Changing an antibody Fv against a Planctomycetota plasmid stabilization system protein

Target sequence: MKIHIKKSARKELMKLPDNILIKTFKTILSLSDNPYPGGFDKVEGKDNQLRLWIDKNYRILYGINSNKDRLDIVAIRHKSEKIYK

Starting Fv sequence: VH: EVQLQESGPSLVKPSQTLSLTCSVTGDSVTSQRWSWIRKFPGNKLEYMGYIDSDGDTYYHPSLKSRISITRDTSKNQHYLQLSSVTTEDTATYYCANNLSDYWGEGTLVTVSA VL: DIVLTQSPATLSVTPGDSVSLSCRASQSISDYLHWYQQKSHESPRLLIKYTDSLESGIPSRFSGSGSGTDFTLSINSVETEDFGMYFCQQAYYLPMTFGGGTKLEIK

Computed backbone of the complex, before any changes:
Amino acid sequence: MKIHIKKSARKELMKLPDNILIKTFKTILSLSDNPYPGGFDKVEGKDNQLRLWIDKNYRILYGINSNKDRLDIVAIRHKSEKIYK
Amino acid sequence: EVQLQESGPSLVKPSQTLSLTCSVTGDSVTSQRWSWIRKFPGNKLEYMGYIDSDGDTYYHPSLKSRISITRDTSKNQHYLQLSSVTTEDTATYYCANNLSDYWGEGTLVTVSA
Amino acid sequence: DIVLTQSPATLSVTPGDSVSLSCRASQSISDYLHWYQQKSHESPRLLIKYTDSLESGIPSRFSGSGSGTDFTLSINSVETEDFGMYFCQQAYYLPMTFGGGTKLEIK
């Protein structure tokens, strides 16, 4: 699956601690192979928005395009932050 | 803090439907995925299925014809129904949140004539 | 279904020993492997998620490692409160599956 990281998500990646950044890239690669791992969740009322915990403190927000050939990385947020901006 | 509590009968006869309630406090039943997991005698754990934030469900393929997971958002509860039970369904039944970092206390259900 | 094989089935140790518990997956699950502790008459307690991420409130003597198919839970200097059952769980493929468990018991 092709990977597209939104501009705002790229900015968030640059602010992550190094160990979280490494785990985030591992997660992105694993989602490109299986975007519906056992721990994923859907957002109520938002058909194209999925989320997954990266570790105990960070979540990734992502989506799959209509052709199901592209993974869109929307945000990477600490558990204390709003997910939807 | 999220708290989960299972409730329902502890004894069910074969061929009947097992019905359990999970009451959720400290979070909304629509805020994340909620799961049912059971532990058989002999320490075997089985992931039974979930209801996600938008109300869609997943069921273990071996249970698919017999299982139903539903919710009531006004009571902040979700429910497990398992039909046509046999003695092989005797287990401790747990509800858990998406990450399984919060588990209910579990409820032992015995299926016996 | 992904089969998780835990070894050994039972591990007898004296408090203060360091131990390693193994979990092997039947195919690659990336790093989507979680570890739980369950003591008698208690619910499972999440120790580690995603191979090596220690949960809040879990002592630092617990650690996890591995990737793909081979995973390890390590306990440095076992304490008396650590005795009980340990389960691994894969969360990469549905249905999510658990290992058969390792019993950690006092020697």
């Amino acid at each position: 699956m092709k990977i597209h990281i939104k501009k705002s998500a790229r900015k968030e990646l640059m602010k992550l601690p190094d160990n979280i950044l490494i785990k985030t890239f591992k997660t992105i690669l694993s989602l490109s192979d299986n975007p519906y791992p056992g721990g994923f969740d859907k957002v109520e009322g938002k058909d194209n928005q999925l989320r997954l915990w990266i570790d105990k403190n960070y979540r990734i927000l992502y989506g799959i395009n209509s052709n199901k050939d592209r993974l869109d990385i929307v945000a990477i947020r600490h558990k204390s932050e709003k997910i939807y901006k | 803090e999220v708290q989960l509590q299972e409730s329902g009968p502890s004894l069910v006869k074969p061929s009947q439907t097992l019905s359990l309630t999970c009451s959720v406090t400290g979070d909304s039943v629509t805020s994340q995925r909620w799961s049912w997991i059971r532990k058989f005698p002999g320490n075997k754990l089985e992931y039974m299925g979930y209801i996600d934030s938008d109300g869609d469900t997943y069921y273990h393929p071996s249970l698919k014809s017999r299982i139903s997971i539903t919710r009531d958002t006004s009571k902040n509860q979700h429910y497990l129904q398992l039909s046509s039970v046999t003695t092989e369904d005797t287990a401790t039944y747990y509800c858990a949140n998406n990450l399984s970092d919060y588990w209910g206390e579990g409820t032992l259900v015995t299926v016996s004539a | 279904d992904i089969v998780l094989t835990q070894s050994p089935a039972t591990l007898s140790v004296t408090p203060g020993d360091s131990v390693s518990l193994s979990c092997r997956a039947s195919q690659s699950i990336s790093d989507y492997l979680h570890w739980y502790q369950q003591k008698s008459h208690e619910s499972p307690r999440l120790l580690i998620k995603y191979t090596d991420s220690l949960e809040s409130g879990i002592p630092s003597r617990f650690s996890g490692s591995g990737s793909g198919t081979d995973f390890t839970l390590s306990i440095n200097s076992v304490e008396t409160e650590d005795f009980g059952m340990y389960f691994c769980q894969q969360a990469y493929y549905l249905p999510m599956t658990f290992g058969g468990g390792t019993k950690l018991e006092i020697k």

All structures and outcomes here were computed, so each verdict reflects a prediction and not a laboratory measurement.

1. The first change was L:S30D (H: and L: mark the binder's heavy and light chains, target residues have no prefix, and each chain is numbered sequentially). This CDR-L1 serine only grazed target S30. The predicted outcome for binding was a steep decline. The variant could not be placed confidently on the target, and the serine's slight contact did not explain so large a loss. The starting design remained the running best.

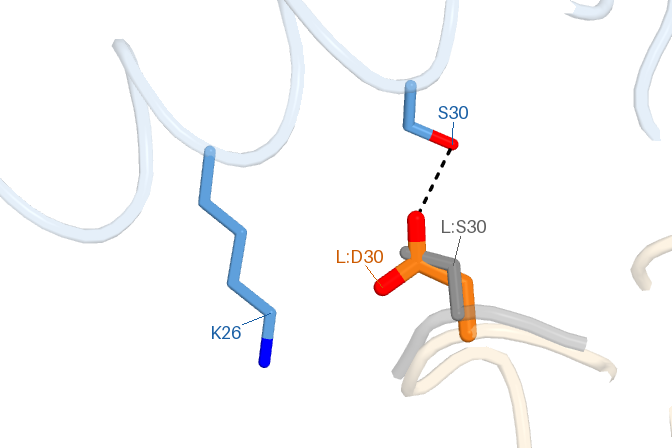
L:S30D beside target K26 and S30, with the old side chain in gray, the new one in orange and target residues in blue. These views use one predicted model apiece and draw its polar contacts as dashes; the discussion ignores those that don't recur across predictions.

2. L:Y92V replaced a CDR-L3 tyrosine that lay against S30 and N34, hydrogen-bonded to the backbone of S30 and used its own backbone to bond with N34. The change greatly destabilized the modelled complex and was dropped. No reliable pose emerged. Valine probably could not cover the surface that the ring had, and it had no hydroxyl to offer.

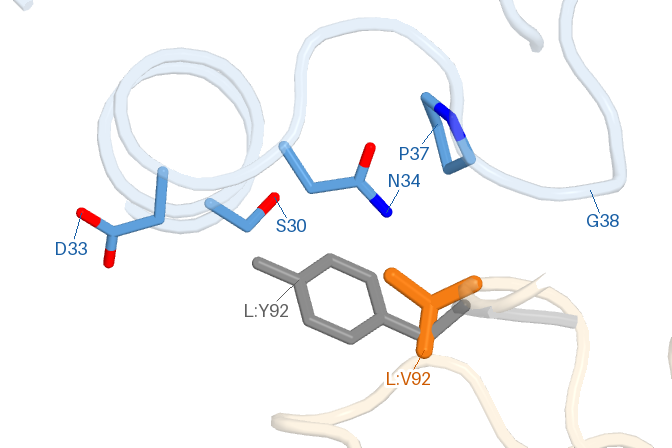
L:Y92V, laid onto the earlier design's pose, with target S30, D33, N34, P37 and G38.

3. L:D52E lengthened a CDR-L2 aspartate that formed a salt bridge with K23. When this change was made, predicted binding stayed put, and so did the running best. Glutamate preserved the bridge, while L:S53 gained a hydrogen bond to K23 and L:K49 lost contact with K56. The flexible lysine could apparently pair with an acid of either length.

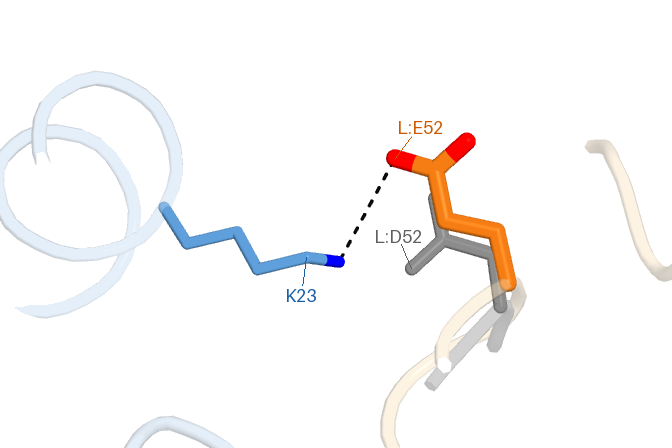
L:D52E with target K23.

4. L:Y32L altered a CDR-L1 tyrosine that hydrogen-bonded to S30 and nestled against S30, P37 and L52. With leucine in place, predicted binding was sharply reduced, and the tyrosine was retained. The variant had no dependable binding geometry. Leucine, though hydrophobic, may have been a poor substitute for a flat ring on this surface.

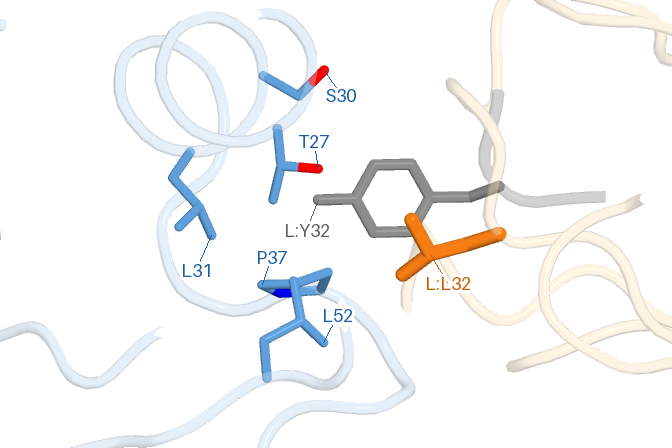
L:Y32L with target T27, S30, L31, P37 and L52.

5. L:S56G removed a CDR-L2 side chain that only brushed K56. The computed outcome for binding was essentially no change, and the variant was not adopted. Glycine touched K56 just as lightly, suggesting that the serine side chain had contributed little.

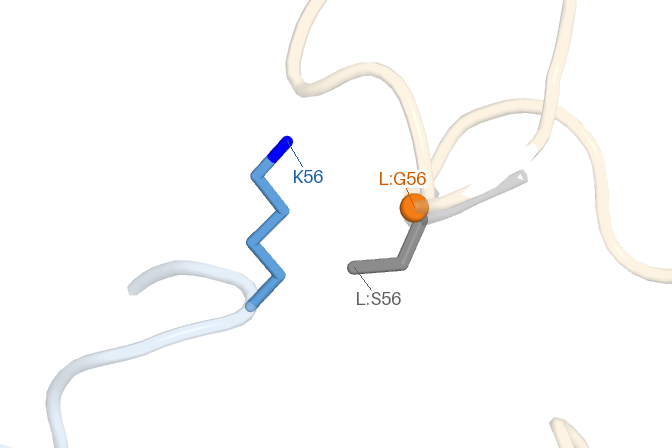
L:S56G with target K56.

6. H:D54I replaced a CDR-H2 aspartate that rested against K42 without forming a salt bridge. The change stabilized the predicted complex, and this variant became the running best. Isoleucine kept the contact with K42 and also reached V43 and E44. Lysine and glutamate have nonpolar stems beneath their charged tips, so this stretch probably offered a useful surface for a branched hydrocarbon.

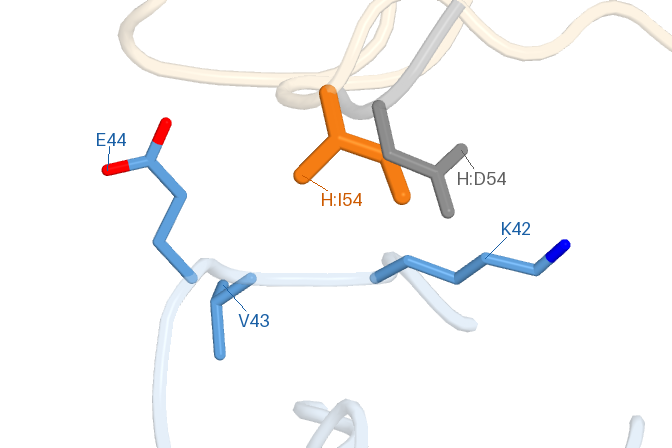
H:D54I with target K42, V43 and E44.

7. H:L99Y enlarged a CDR-H3 leucine whose only partner was W53. When it was made, predicted binding went up, and the change joined H:D54I in the running best. Tyrosine lay along W53, D55 and K56 and hydrogen-bonded to the backbone of K56. The gain likely came from its longer reach, which preserved the contact with tryptophan while adding a polar anchor.

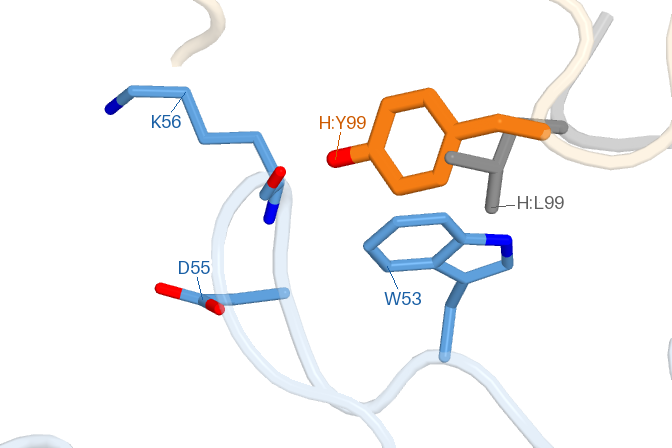
H:L99Y with target W53, D55 and K56.

8. L:L94F exchanged a CDR-L3 leucine that sat against G38. With the change applied, modelled binding was reduced, so leucine stayed. Phenylalanine found no lasting contact. Elsewhere, H:Y58 gained contacts with F40 and K42, but H:R33 lost its backbone hydrogen bond to D41 and H:D52 no longer rested on K42. The ring may have fitted poorly beside G38 and shifted its heavy-chain neighbors.

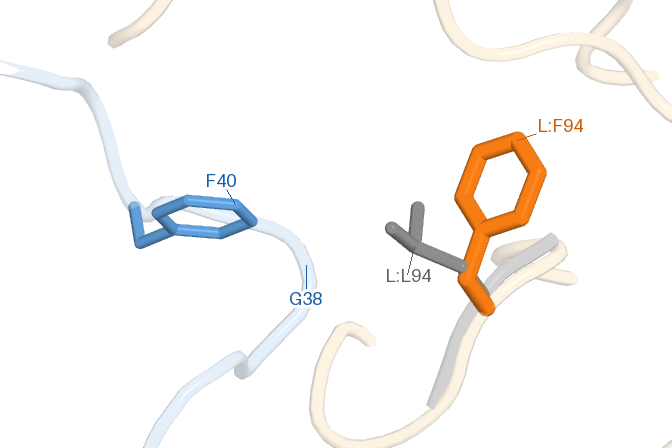
L:L94F with target G38 and F40.

9. L:Y50L replaced a CDR-L2 tyrosine that leaned on W53 and I54, hydrogen-bonded to the backbone of W53 and bonded to K23 through its own backbone. The predicted outcome for binding was a decline, and the change was set aside. Leucine kept only the contact with I54. It apparently reproduced part of the tyrosine's hydrophobic role but none of its polar one.

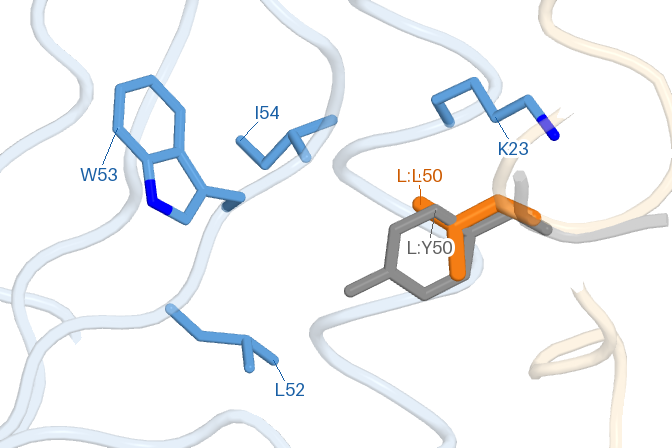
L:Y50L with target K23, L52, W53 and I54.

10. L:Y32F removed just the hydroxyl from the tyrosine that bonded to S30 and lay against S30, P37 and L52. This left the complex's predicted stability about unchanged, and the running best kept tyrosine. Phenylalanine covered the same residues without the hydrogen bond, while L:S30 gained one to target S30. The ring therefore seemed to matter more than the hydroxyl, although the new bond may have compensated.

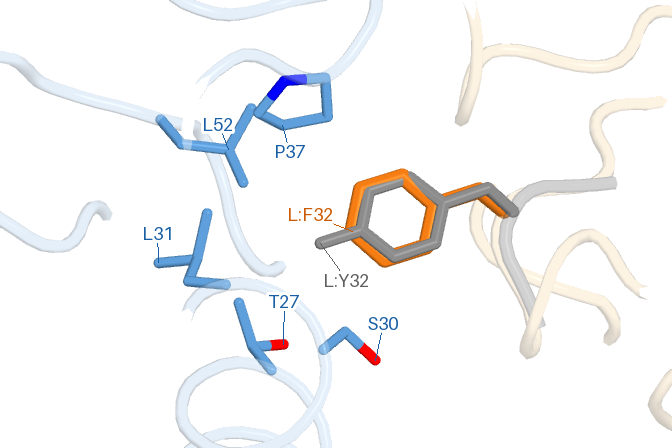
L:Y32F with target T27, S30, L31, P37 and L52.

11. L:D31T neutralized a CDR-L1 aspartate that had formed a salt bridge with K23 at the start but only skimmed K26 in the running best. When this change was made, computed binding held roughly level, and it was not carried forward. Threonine made no consistent contact, and L:D52 lost its salt bridge with K23. Charge pairing at this edge apparently counted for little.

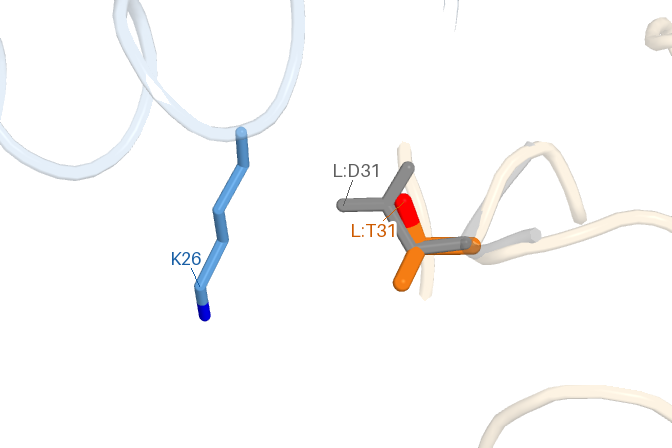
L:D31T with target K26.

12. L:L54Q put a polar side chain in place of a CDR-L2 leucine that scarcely reached K56. With it applied, binding was predicted to be maintained, and the running best stood. Glutamine had no regular partner on the target, so the position was probably too peripheral for this difference in polarity to matter.

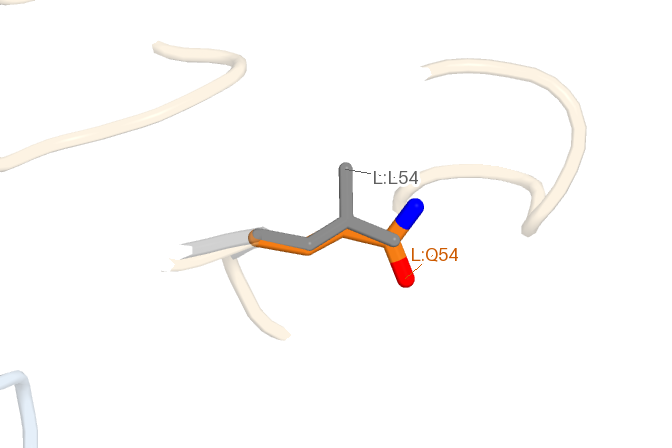
L:L54Q, with no target residue near enough to be drawn.

13. L:Y32T returned to the tyrosine that bonded to S30 and covered S30, P37 and L52. The change destabilized the modelled complex and was rejected. Threonine only grazed S30, while L:Y50 lost its packing against W53, L:Y92 its packing against S30, and L:D52 its bridge to K23. Together with the leucine and phenylalanine variants, this suggested that an aromatic ring both filled the site and helped seat the surrounding loops.

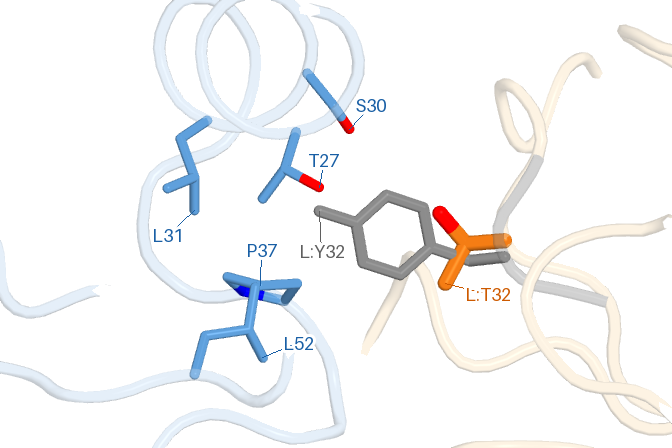
L:Y32T with target T27, S30, L31, P37 and L52.

14. H:S53K replaced a CDR-H2 serine that hydrogen-bonded to D41 and R51, with its backbone also bonding to D41. When lysine was introduced, predicted binding went far down, and serine was kept. The lysine lay against D41 without those bonds and brought its positive charge close to R51. H:D52 traded its packing against K42 for a salt bridge and no longer crowded D41, but H:R33 lost its backbone bond to D41. Repulsion and the lost hydrogen bonds probably outweighed any benefit.

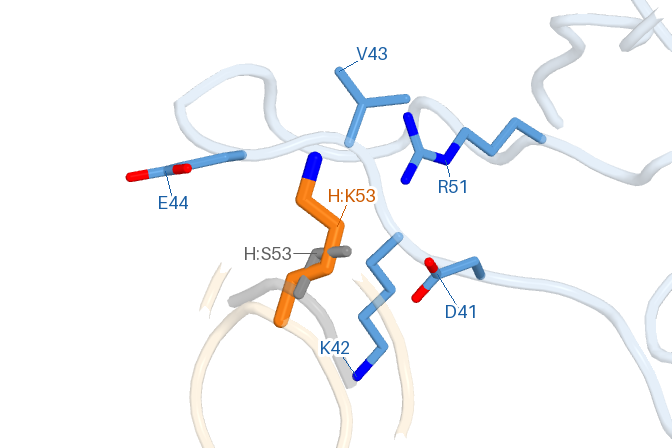
H:S53K with target D41, K42, V43, E44 and R51.

15. L:L94P again replaced the leucine resting on G38. With proline in place, predicted binding was reduced, and the running best was unchanged. Proline only brushed Y36, although L:Y93 gained a contact with N34. Since phenylalanine had also lost the G38 contact, leucine's shape seemed better suited to lying against this glycine.

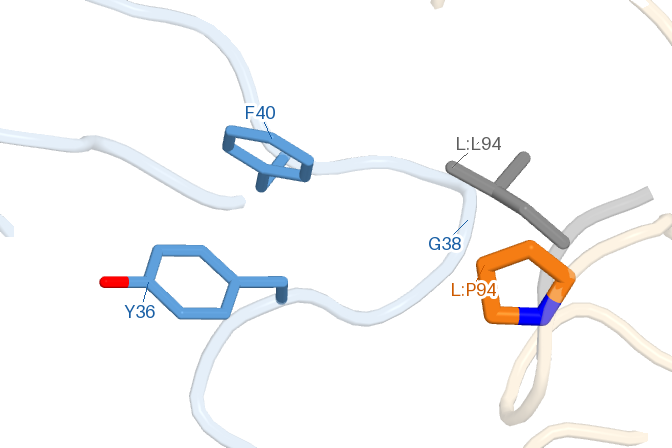
L:L94P with target Y36, G38 and F40.

16. H:D52Y replaced a CDR-H2 aspartate that, in the running best, touched K42 but lay near the like charge of D41. The predicted outcome for binding was an improvement, and the variant became the running best. Tyrosine spread across F40, D41 and K42. The backbones of H:S53 and H:I54 gained hydrogen bonds to that of K42, and H:S53 reached V43. In exchange, H:S53 lost its bond to R51, H:N98 its bond to the G39 backbone, and L:D52 its bridge to K23. Relief of repulsion and broader packing probably let the loop settle against the target's backbone.

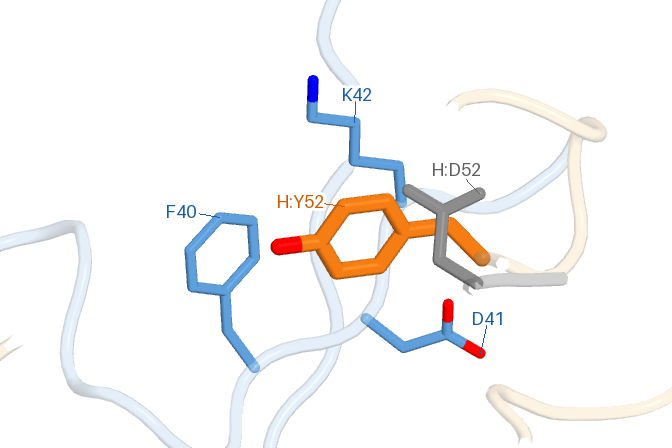
H:D52Y with target F40, D41 and K42.

The best design overall combined H:D54I, H:L99Y and H:D52Y with the original light chain. Its interface was modelled with confidence, and its predicted binding was far better than that of the starting design.

Final Fv sequence: VH: EVQLQESGPSLVKPSQTLSLTCSVTGDSVTSQRWSWIRKFPGNKLEYMGYIYSIGDTYYHPSLKSRISITRDTSKNQHYLQLSSVTTEDTATYYCANNYSDYWGEGTLVTVSA VL: DIVLTQSPATLSVTPGDSVSLSCRASQSISDYLHWYQQKSHESPRLLIKYTDSLESGIPSRFSGSGSGTDFTLSINSVETEDFGMYFCQQAYYLPMTFGGGTKLEIK

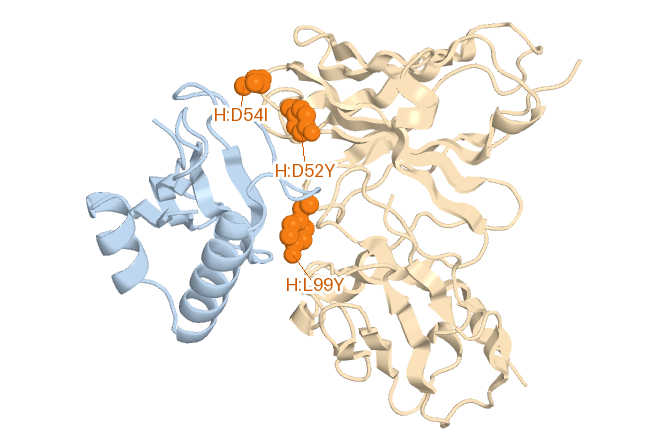
The whole final complex, with the target in pale blue, the binder in pale orange and the side chains changed by H:D52Y, H:D54I and H:L99Y as orange spheres.

Along the target loop from G38 to E44, the predictions favored broad packing and backbone hydrogen bonds. An aromatic ring at H:52 and a branched hydrophobic side chain at H:54 did better than aspartates, with a small polar serine between them at H:53. H:R33 bonded to the same loop, H:D56 paired with K42, and leucine was preferred at L:94 against G38. From W53 to K56, the predictions favored tyrosine over leucine at both H:99 and L:50, where it combined packing with a bond to the target's backbone. Around S30, N34 and P37, they favored tyrosine at L:92 and either tyrosine or phenylalanine at L:32.

The changes tried at L:31, L:52, L:54 and L:56 made little predicted difference. The predictions argued against trading the light chain's contacting rings for smaller side chains, putting phenylalanine or proline at L:94 or aspartate at L:30, and placing like charges beside target D41 or R51.